Biochemist: The target is the translation repressor RelE from Alphaproteobacteria: MNKPFWKVVFTTKSEKTFFKLEVKVQKQIQGYLRTKIATSMNPRRLGKPLSGKLSGFWRYRVGDYRLICSIQDDELIVLMVTIGHRKDIYH

The starting binder is a nanobody: QVKLEESGGGLVQAGGSLRLSCAASGRTSSIYSTGWFRQTPGKERELVAAIRWRSGRTHYADSVKGRFTISRDNAKSTVYLQMNSLKPEDTAVYYCAAARRNSPKDYWGPGTQVTVSS

Modelled complex:
């Protein structure tokens, strides 16, 4: 079984937030990350760049949740920095 | 801009070998990864092999591991795919692709046909 080309890694803070979500939401986010992001394809083909004080970060949407990430090209890592409901997250 | 051009494709008997080349020109300094994808009619492109520009670390699809070798020549801005022990299942159009840092856009070559006859 091949390791994916891009890996998704959580910060300690984002991991804690993730596990506090409803299990159904956890499964939705895991499925999205596994099938769409942690693959051989460019992770920036999906989502959008953020601006302002979040300049340099990337955002994905899964249902009502937004995933704010740092994409580290040289390491082939998508680092989950912040997970939150769309009403609670800057864009 | 980055332009990619593949060469080295063709017809070969099963068990034979081919070497593909991917020459990159233009602004290549921000490329972090170059790879080979292949596609057969009616199927999605699949990654065959990739090489990280800085570290030289390689990645291979299970179906080609042990038979194909990706390498690079940074001085010539060229990436090679040595394909040994070819099988009819390896028949496909092979595309070179390059990814640049901080870019949602990959660059693709026009592709080169590889046909492996039994």
């Amino acid at each position: 079984m091949n390791k994916p080309f891009w890996k998704v890694v959580f910060t300690t803070k984002s991991e804690k937030t993730f596990f506090k979500l409803e299990v159904k939401v956890q499964k939705q986010i895991q499925g999205y990350l596994r099938t769409k992001i942690a693959t051989s394809m460019n992770p920036r083909r999906l989502g959008k760049p953020l601006s302002g004080k979040l300049s340099g970060f990337w955002r994905y949407r899964v249902g009502d949740y937004r995933l704010i990430c740092s994409i580290q090209d040289d390491e082939l890592i998508v680092l989950m920095v912040t997970i939150g409901h769309r009403k609670d997250i800057y864009h | 801009q980055v332009k990619l051009e593949e060469s080295g494709g063709g017809l070969v008997q099963a068990g034979g070998s081919l070497r593909l080349s991917c020459a990159a020109s233009g602004r290549t300094s921000s490329i972090y990864s170059t790879g080979w994808f292949r596609q057969t009619p009616g199927k999605e492109r699949e990654l065959v092999a990739a090489i990280r520009w800085r570290s030289g670390r390689t990645h291979y699809a299970d179906s080609v591991k042990g038979r194909f070798t990706i390498s690079r020549d940074n001085a010539k801005s060229t990436v090679y795919l040595q394909m040994n022990s070819l099988k009819p299942e390896d028949t496909a159009v092979y595309y070179c692709a390059a990814a640049r840092r901080n870019s949602p856009k990959d660059y693709w070559g026009p592709g080169t046909q590889v046909t492996v006859s039994s």

Where do they meet?

Structural biologist: The structures and binding changes here are computational predictions, not observations. Numbering runs sequentially along each chain, and mutations are always in the binder.

The binder's Y32 in CDR1 rests against target W6, D73 and L76. In CDR2, A50 and H59 cover target F5, R52 lies against target L76, and R54 forms a salt bridge with target D74. In CDR3, R101 also pairs with that aspartate, N102 hydrogen-bonds to target R44 and D73, and S103, P104 and D106 hydrogen-bond to target N42. This design is the reference until a better one replaces it.

Biochemist: What does R101K+K105L do to target engagement?

Structural biologist: Engagement is predicted to be much weaker. Binder R101 touches target D73 and pairs with D74, while binder K105 only grazes target N42. Lysine keeps the charge at 101, but the variant cannot be placed reliably, so contacts don't explain the loss.

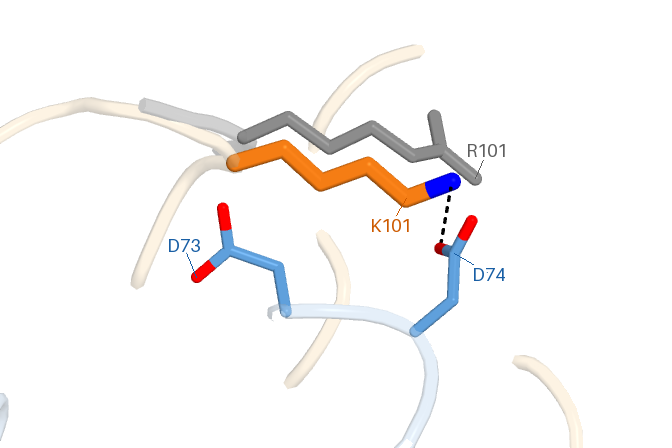
R101K near target D73 and D74, with the old side chain gray, the new one orange and target residues blue. Each close-up shows one of several predicted models, with close polar atoms joined by dashes; the description keeps to bonds found in a majority of the models.

Biochemist: Say we introduce R101K+D106T. Gain, loss or no real change?

Structural biologist: A large predicted loss, with no dependable binding geometry. Binder D106 hydrogen-bonds to target N42, and a neutral, branched threonine may not reproduce that, though either mutation could be responsible.

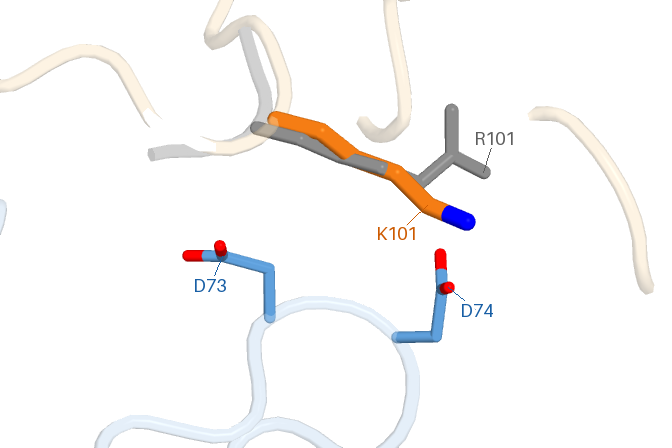
R101K overlaid on the reference pose, beside target D73 and D74.

Biochemist: Does Y32R+R101L impair binding?

Structural biologist: Yes, severely, in the prediction. The new contacts are uncertain, but arginine brings charge where a ring lay against hydrophobic target W6 and L76, and leucine cannot form a salt bridge with target D74.

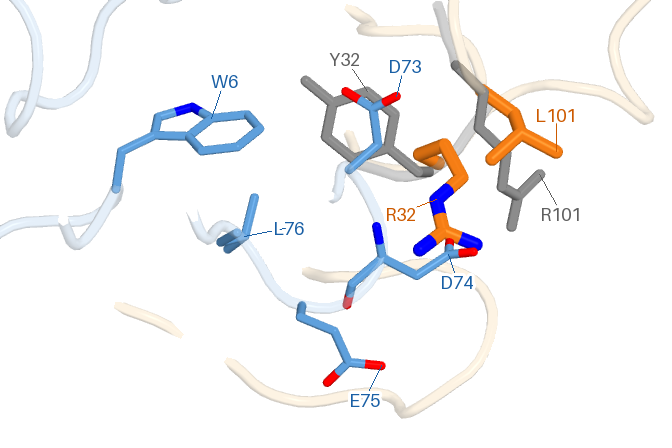
Y32R+R101L overlaid on the reference pose, with target W6, D73, D74 and L76.

Biochemist: Weaker or stronger with Y32F+S103I?

Structural biologist: Much weaker, as modelled, and the binder's placement is unresolved. Phenylalanine keeps the ring and drops the hydroxyl. Binder S103 makes a backbone hydrogen bond with target N42, which bulky isoleucine might disturb, but this step cannot separate the two effects.

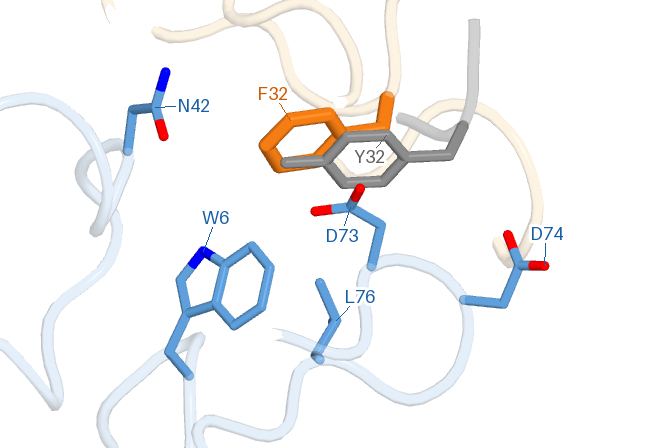
Y32F among target W6, N42, D73, D74 and L76.

Biochemist: What do you expect from R54Y+S103N?

Structural biologist: Weaker predicted engagement. Tyrosine gives up the charge that pairs with target D74, and asparagine may alter the backbone bond to target N42. Without a trustworthy structure, both are inferences.

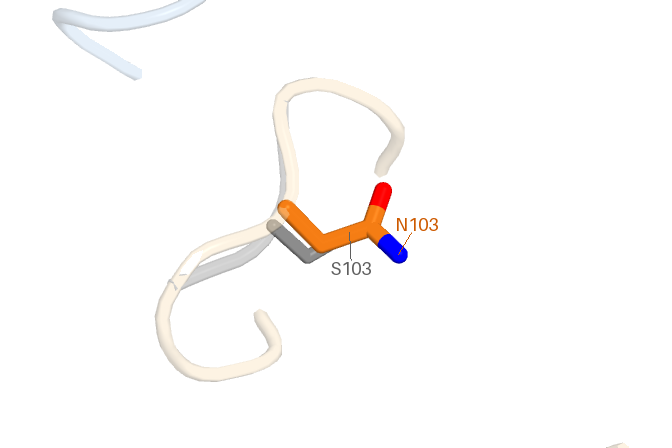
S103N, with no target residue close enough to be drawn.

Biochemist: Suppose we make R52N+D106L. Gain, loss or neither?

Structural biologist: A large computed loss, with no reliable docking. Asparagine may fall short of target L76, which the long arginine reaches, and a leucine side chain cannot hydrogen-bond to target N42.

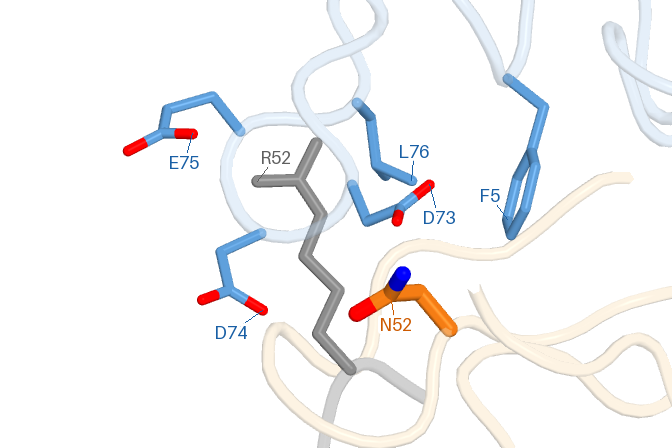
R52N near target F5, D73, D74, E75 and L76.

Biochemist: Does R101K+K105S impair binding?

Structural biologist: Yes, predicted binding falls sharply, and no clear arrangement emerges. Lysine could still pair with target D74, and binder K105 hardly meets target N42, so the contacts leave this unexplained.

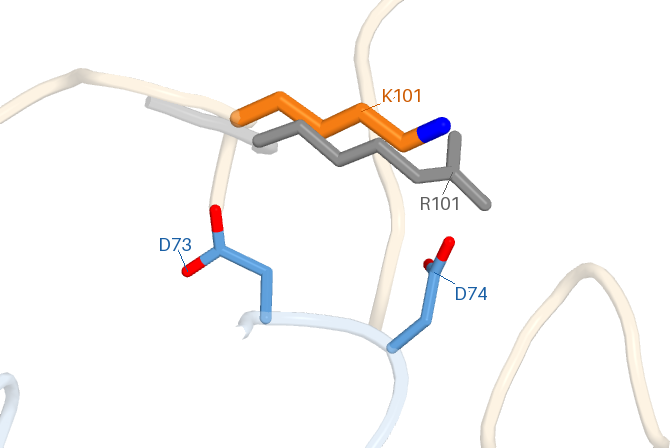
R101K beside target D73 and D74.

Biochemist: Is the binder weaker or stronger with S33R+N102W?

Structural biologist: Far weaker, by prediction. Binder S33 only brushes target F5, while binder N102 bonds to target R44 and D73. Two much larger side chains may crowd the interface, although their placement is uncertain.

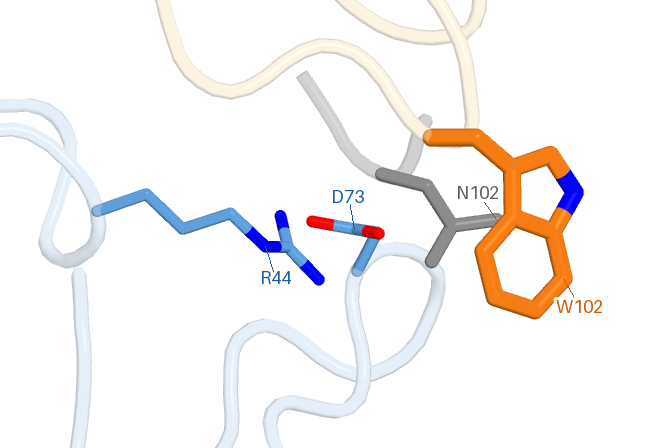
N102W overlaid on the reference pose, with target R44 and D73.

Biochemist: How should R52T+D106E affect engagement?

Structural biologist: No real change is predicted, so the reference stays. Threonine still touches target L76. Glutamate stays against target N42 without the hydrogen bond, and binder S103 loses its backbone bond there too. Those particular bonds seem dispensable in this setting.

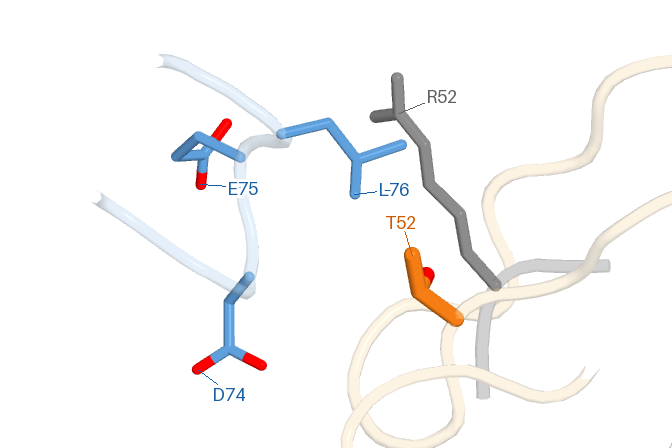
R52T beside target D74, E75 and L76.

Biochemist: Say we introduce R101K+N102G. Gain, loss or no real change?

Structural biologist: A predicted gain, and this becomes the reference. Lysine keeps the contact with target D73 and the salt bridge to D74. Glycine gives up the hydrogen bond to target R44 but retains the backbone bond to D73.

Elsewhere, binder S33 settles against target F5, and framework residues F37 and L47 against target M41, while binder Y32 leaves target D73 and binder R54 loses its salt bridge. Glycine's flexibility may let the binder reseat. R101K also appears in three large losses, so its accompanying mutation seems to matter.

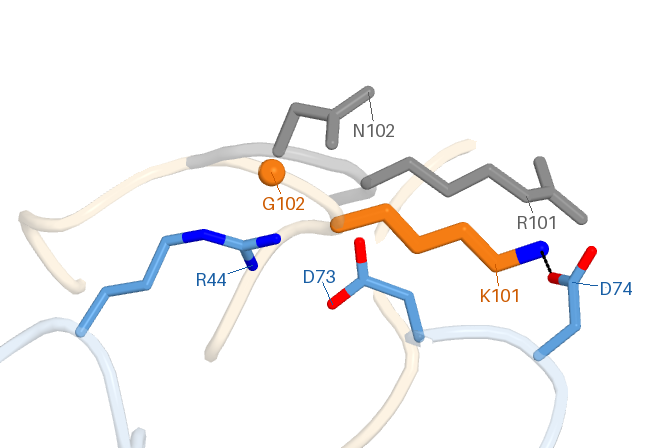
R101K+N102G with target R44, D73 and D74.

Biochemist: Does Y32R+T58R impair binding?

Structural biologist: Yes, modelled binding is far poorer, with no settled geometry. Binder T58 merely skims target N2, K3 and F5. Replacing the ring against target W6 and L76 with arginine is again a plausible cause, though not an isolated one.

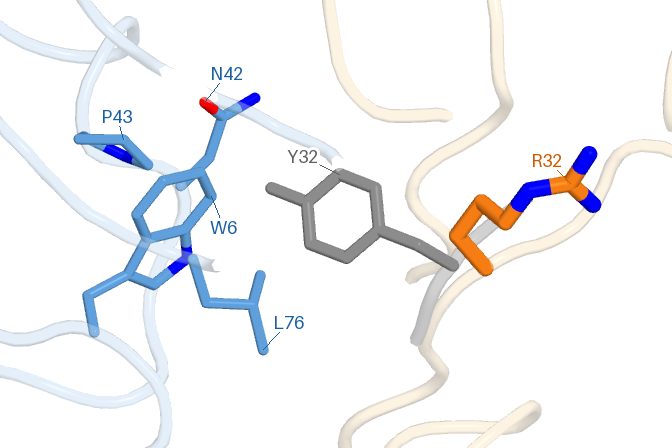
Y32R overlaid on the reference pose, with target W6, N42, P43 and L76.

Biochemist: Weaker or stronger with A50G+D106S?

Structural biologist: Much weaker in the prediction, and the new contacts cannot be trusted. Glycine removes the methyl group resting on target F5, and serine may be too short to bond to target N42.

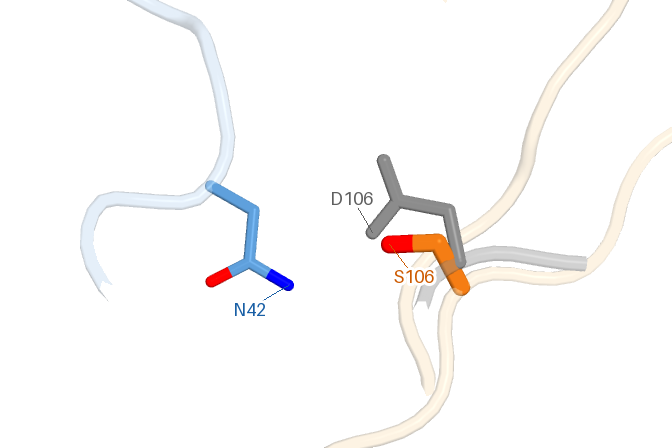
D106S overlaid on the reference pose, beside target N42.

Biochemist: What is the likely consequence of S33I+A99P?

Structural biologist: Stronger predicted engagement, so both join the reference. Isoleucine reaches target L76 as well as F5, and proline meets target N42, where alanine has no lasting contact. Fuller packing and a stiffer CDR3 could each contribute.

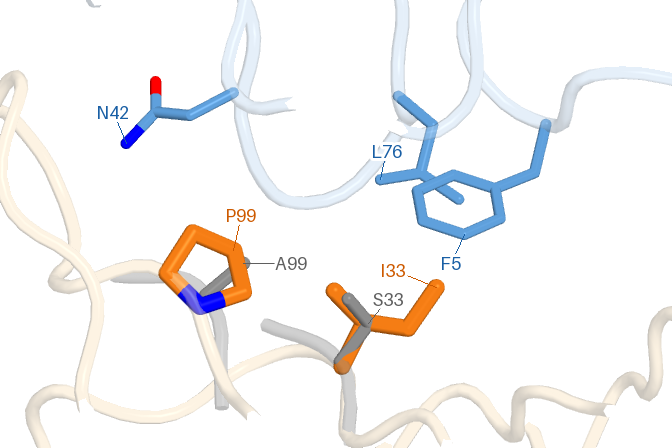
S33I+A99P with target F5, N42 and L76, the old binder overlaid on the new pose.

Biochemist: Suppose we make I33L+P99M. Gain, loss or neither?

Structural biologist: A predicted loss. Leucine still touches target F5 and L76, and methionine adds target M41 to the N42 contact, but binder K101 no longer rests against target D73. Side-chain shape or loop geometry may matter more than extra reach.

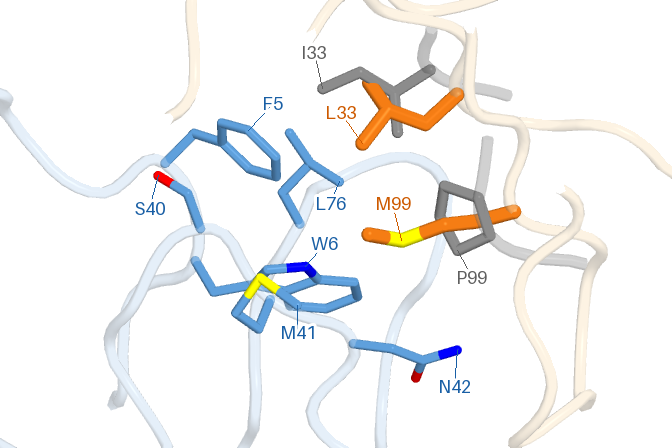
I33L+P99M near target F5, M41, N42 and L76.

Biochemist: Does P99A+G102N impair binding?

Structural biologist: Yes, restoring these starting residues weakens predicted binding. Alanine loses the contact with target N42, and asparagine keeps the backbone bond to target D73 without regaining the bond to R44. That supports proline, glycine or both.

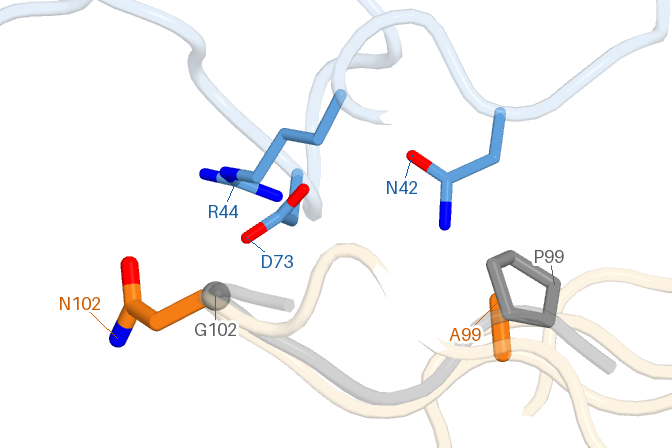
P99A+G102N with target N42, R44 and D73.

Biochemist: Weaker or stronger with R52E+K101M?

Structural biologist: Far weaker, as computed, with no credible placement. Methionine cannot keep the salt bridge to target D74, and glutamate replaces the arginine lying on target L76. Removing two positive charges and adding a negative one probably suits this acidic stretch poorly.

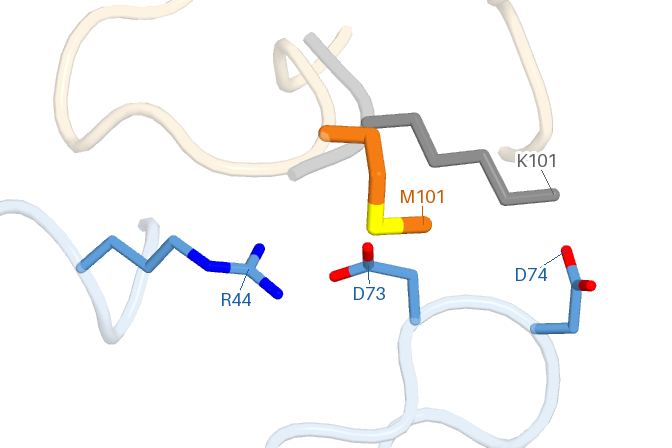
K101M overlaid on the reference pose, with target R44, D73 and D74.

Biochemist: What should R52M+D106S do to engagement?

Structural biologist: It is predicted to weaken greatly. Methionine preserves the contact with target L76, but serine scarcely reaches target N42, where aspartate makes a hydrogen bond. Since R52T+D106E tolerates losing that bond, the missing charge or reach at 106 may matter more, though methionine could contribute too.

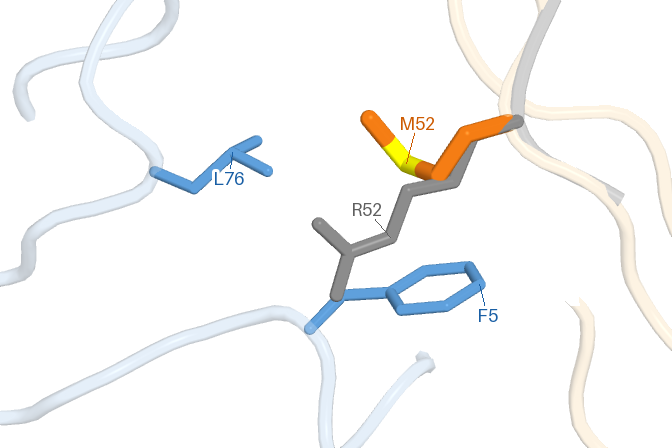
R52M with target F5 and L76, the old binder overlaid on the new pose.

Biochemist: Say we introduce Y32F+I33T. Gain, loss or no real change?

Structural biologist: A predicted gain, giving a new reference. Going into this step, binder Y32 is back against target D73 and hydrogen-bonds to it. Phenylalanine loses that bond but keeps the packing against target W6, D73 and L76. Threonine holds target F5 and releases L76, while binder R52 gains a hydrogen bond to the backbone of target D74. The smaller side chains may allow a better fit. This also suggests that the earlier Y32F+S103I loss reflects S103I or the different background.

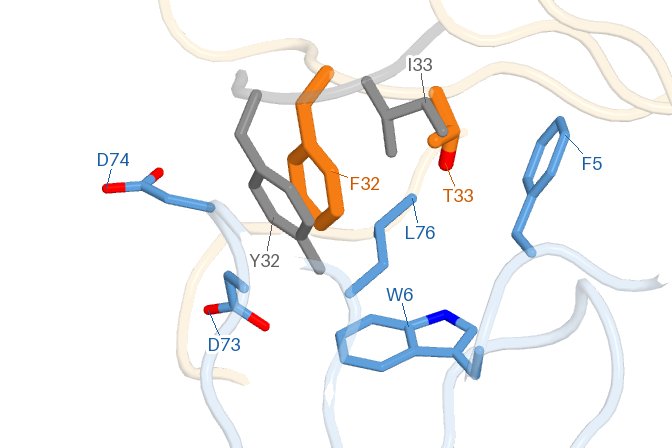
Y32F+I33T with target F5, W6, D73, D74 and L76.

Biochemist: Which design is best overall?

Structural biologist: That one, carrying Y32F+S33T+A99P+R101K+N102G. It is predicted to bind far better than the start, with a confidently modelled interface: QVKLEESGGGLVQAGGSLRLSCAASGRTSSIFTTGWFRQTPGKERELVAAIRWRSGRTHYADSVKGRFTISRDNAKSTVYLQMNSLKPEDTAVYYCAAPRKGSPKDYWGPGTQVTVSS

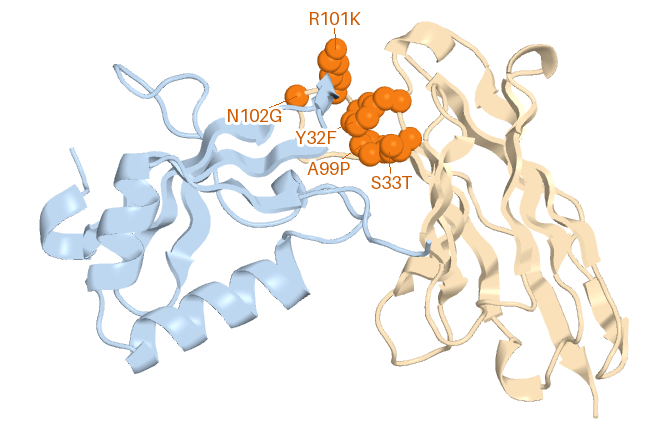
The final complex, with the target pale blue, the binder pale orange and side chains that differ from the start as orange spheres.

Biochemist: So what does this target want from a binder?

Structural biologist: The predictions favor an aromatic ring at binder position 32 against target W6 and L76, with threonine at 33 and alanine at 50 against target F5. Binder R57 and H59 also cover that phenylalanine, and the hydrophobic framework residues F37 and L47 meet target M41.

At target D73 and D74, they favor a positive side chain at binder 101 next to glycine at 102, with binder R52 bonding to the target backbone. Around target N42, they favor the binder's P99, a small S103 and an acidic residue at 106.

The designs predicted to be much weaker include those with arginine at 32, an uncharged residue at 101, tryptophan at 102, isoleucine at 103, a replaced K105 or a non-acidic residue at 106. Those are the changes to avoid, bearing in mind that every step changes two residues at once.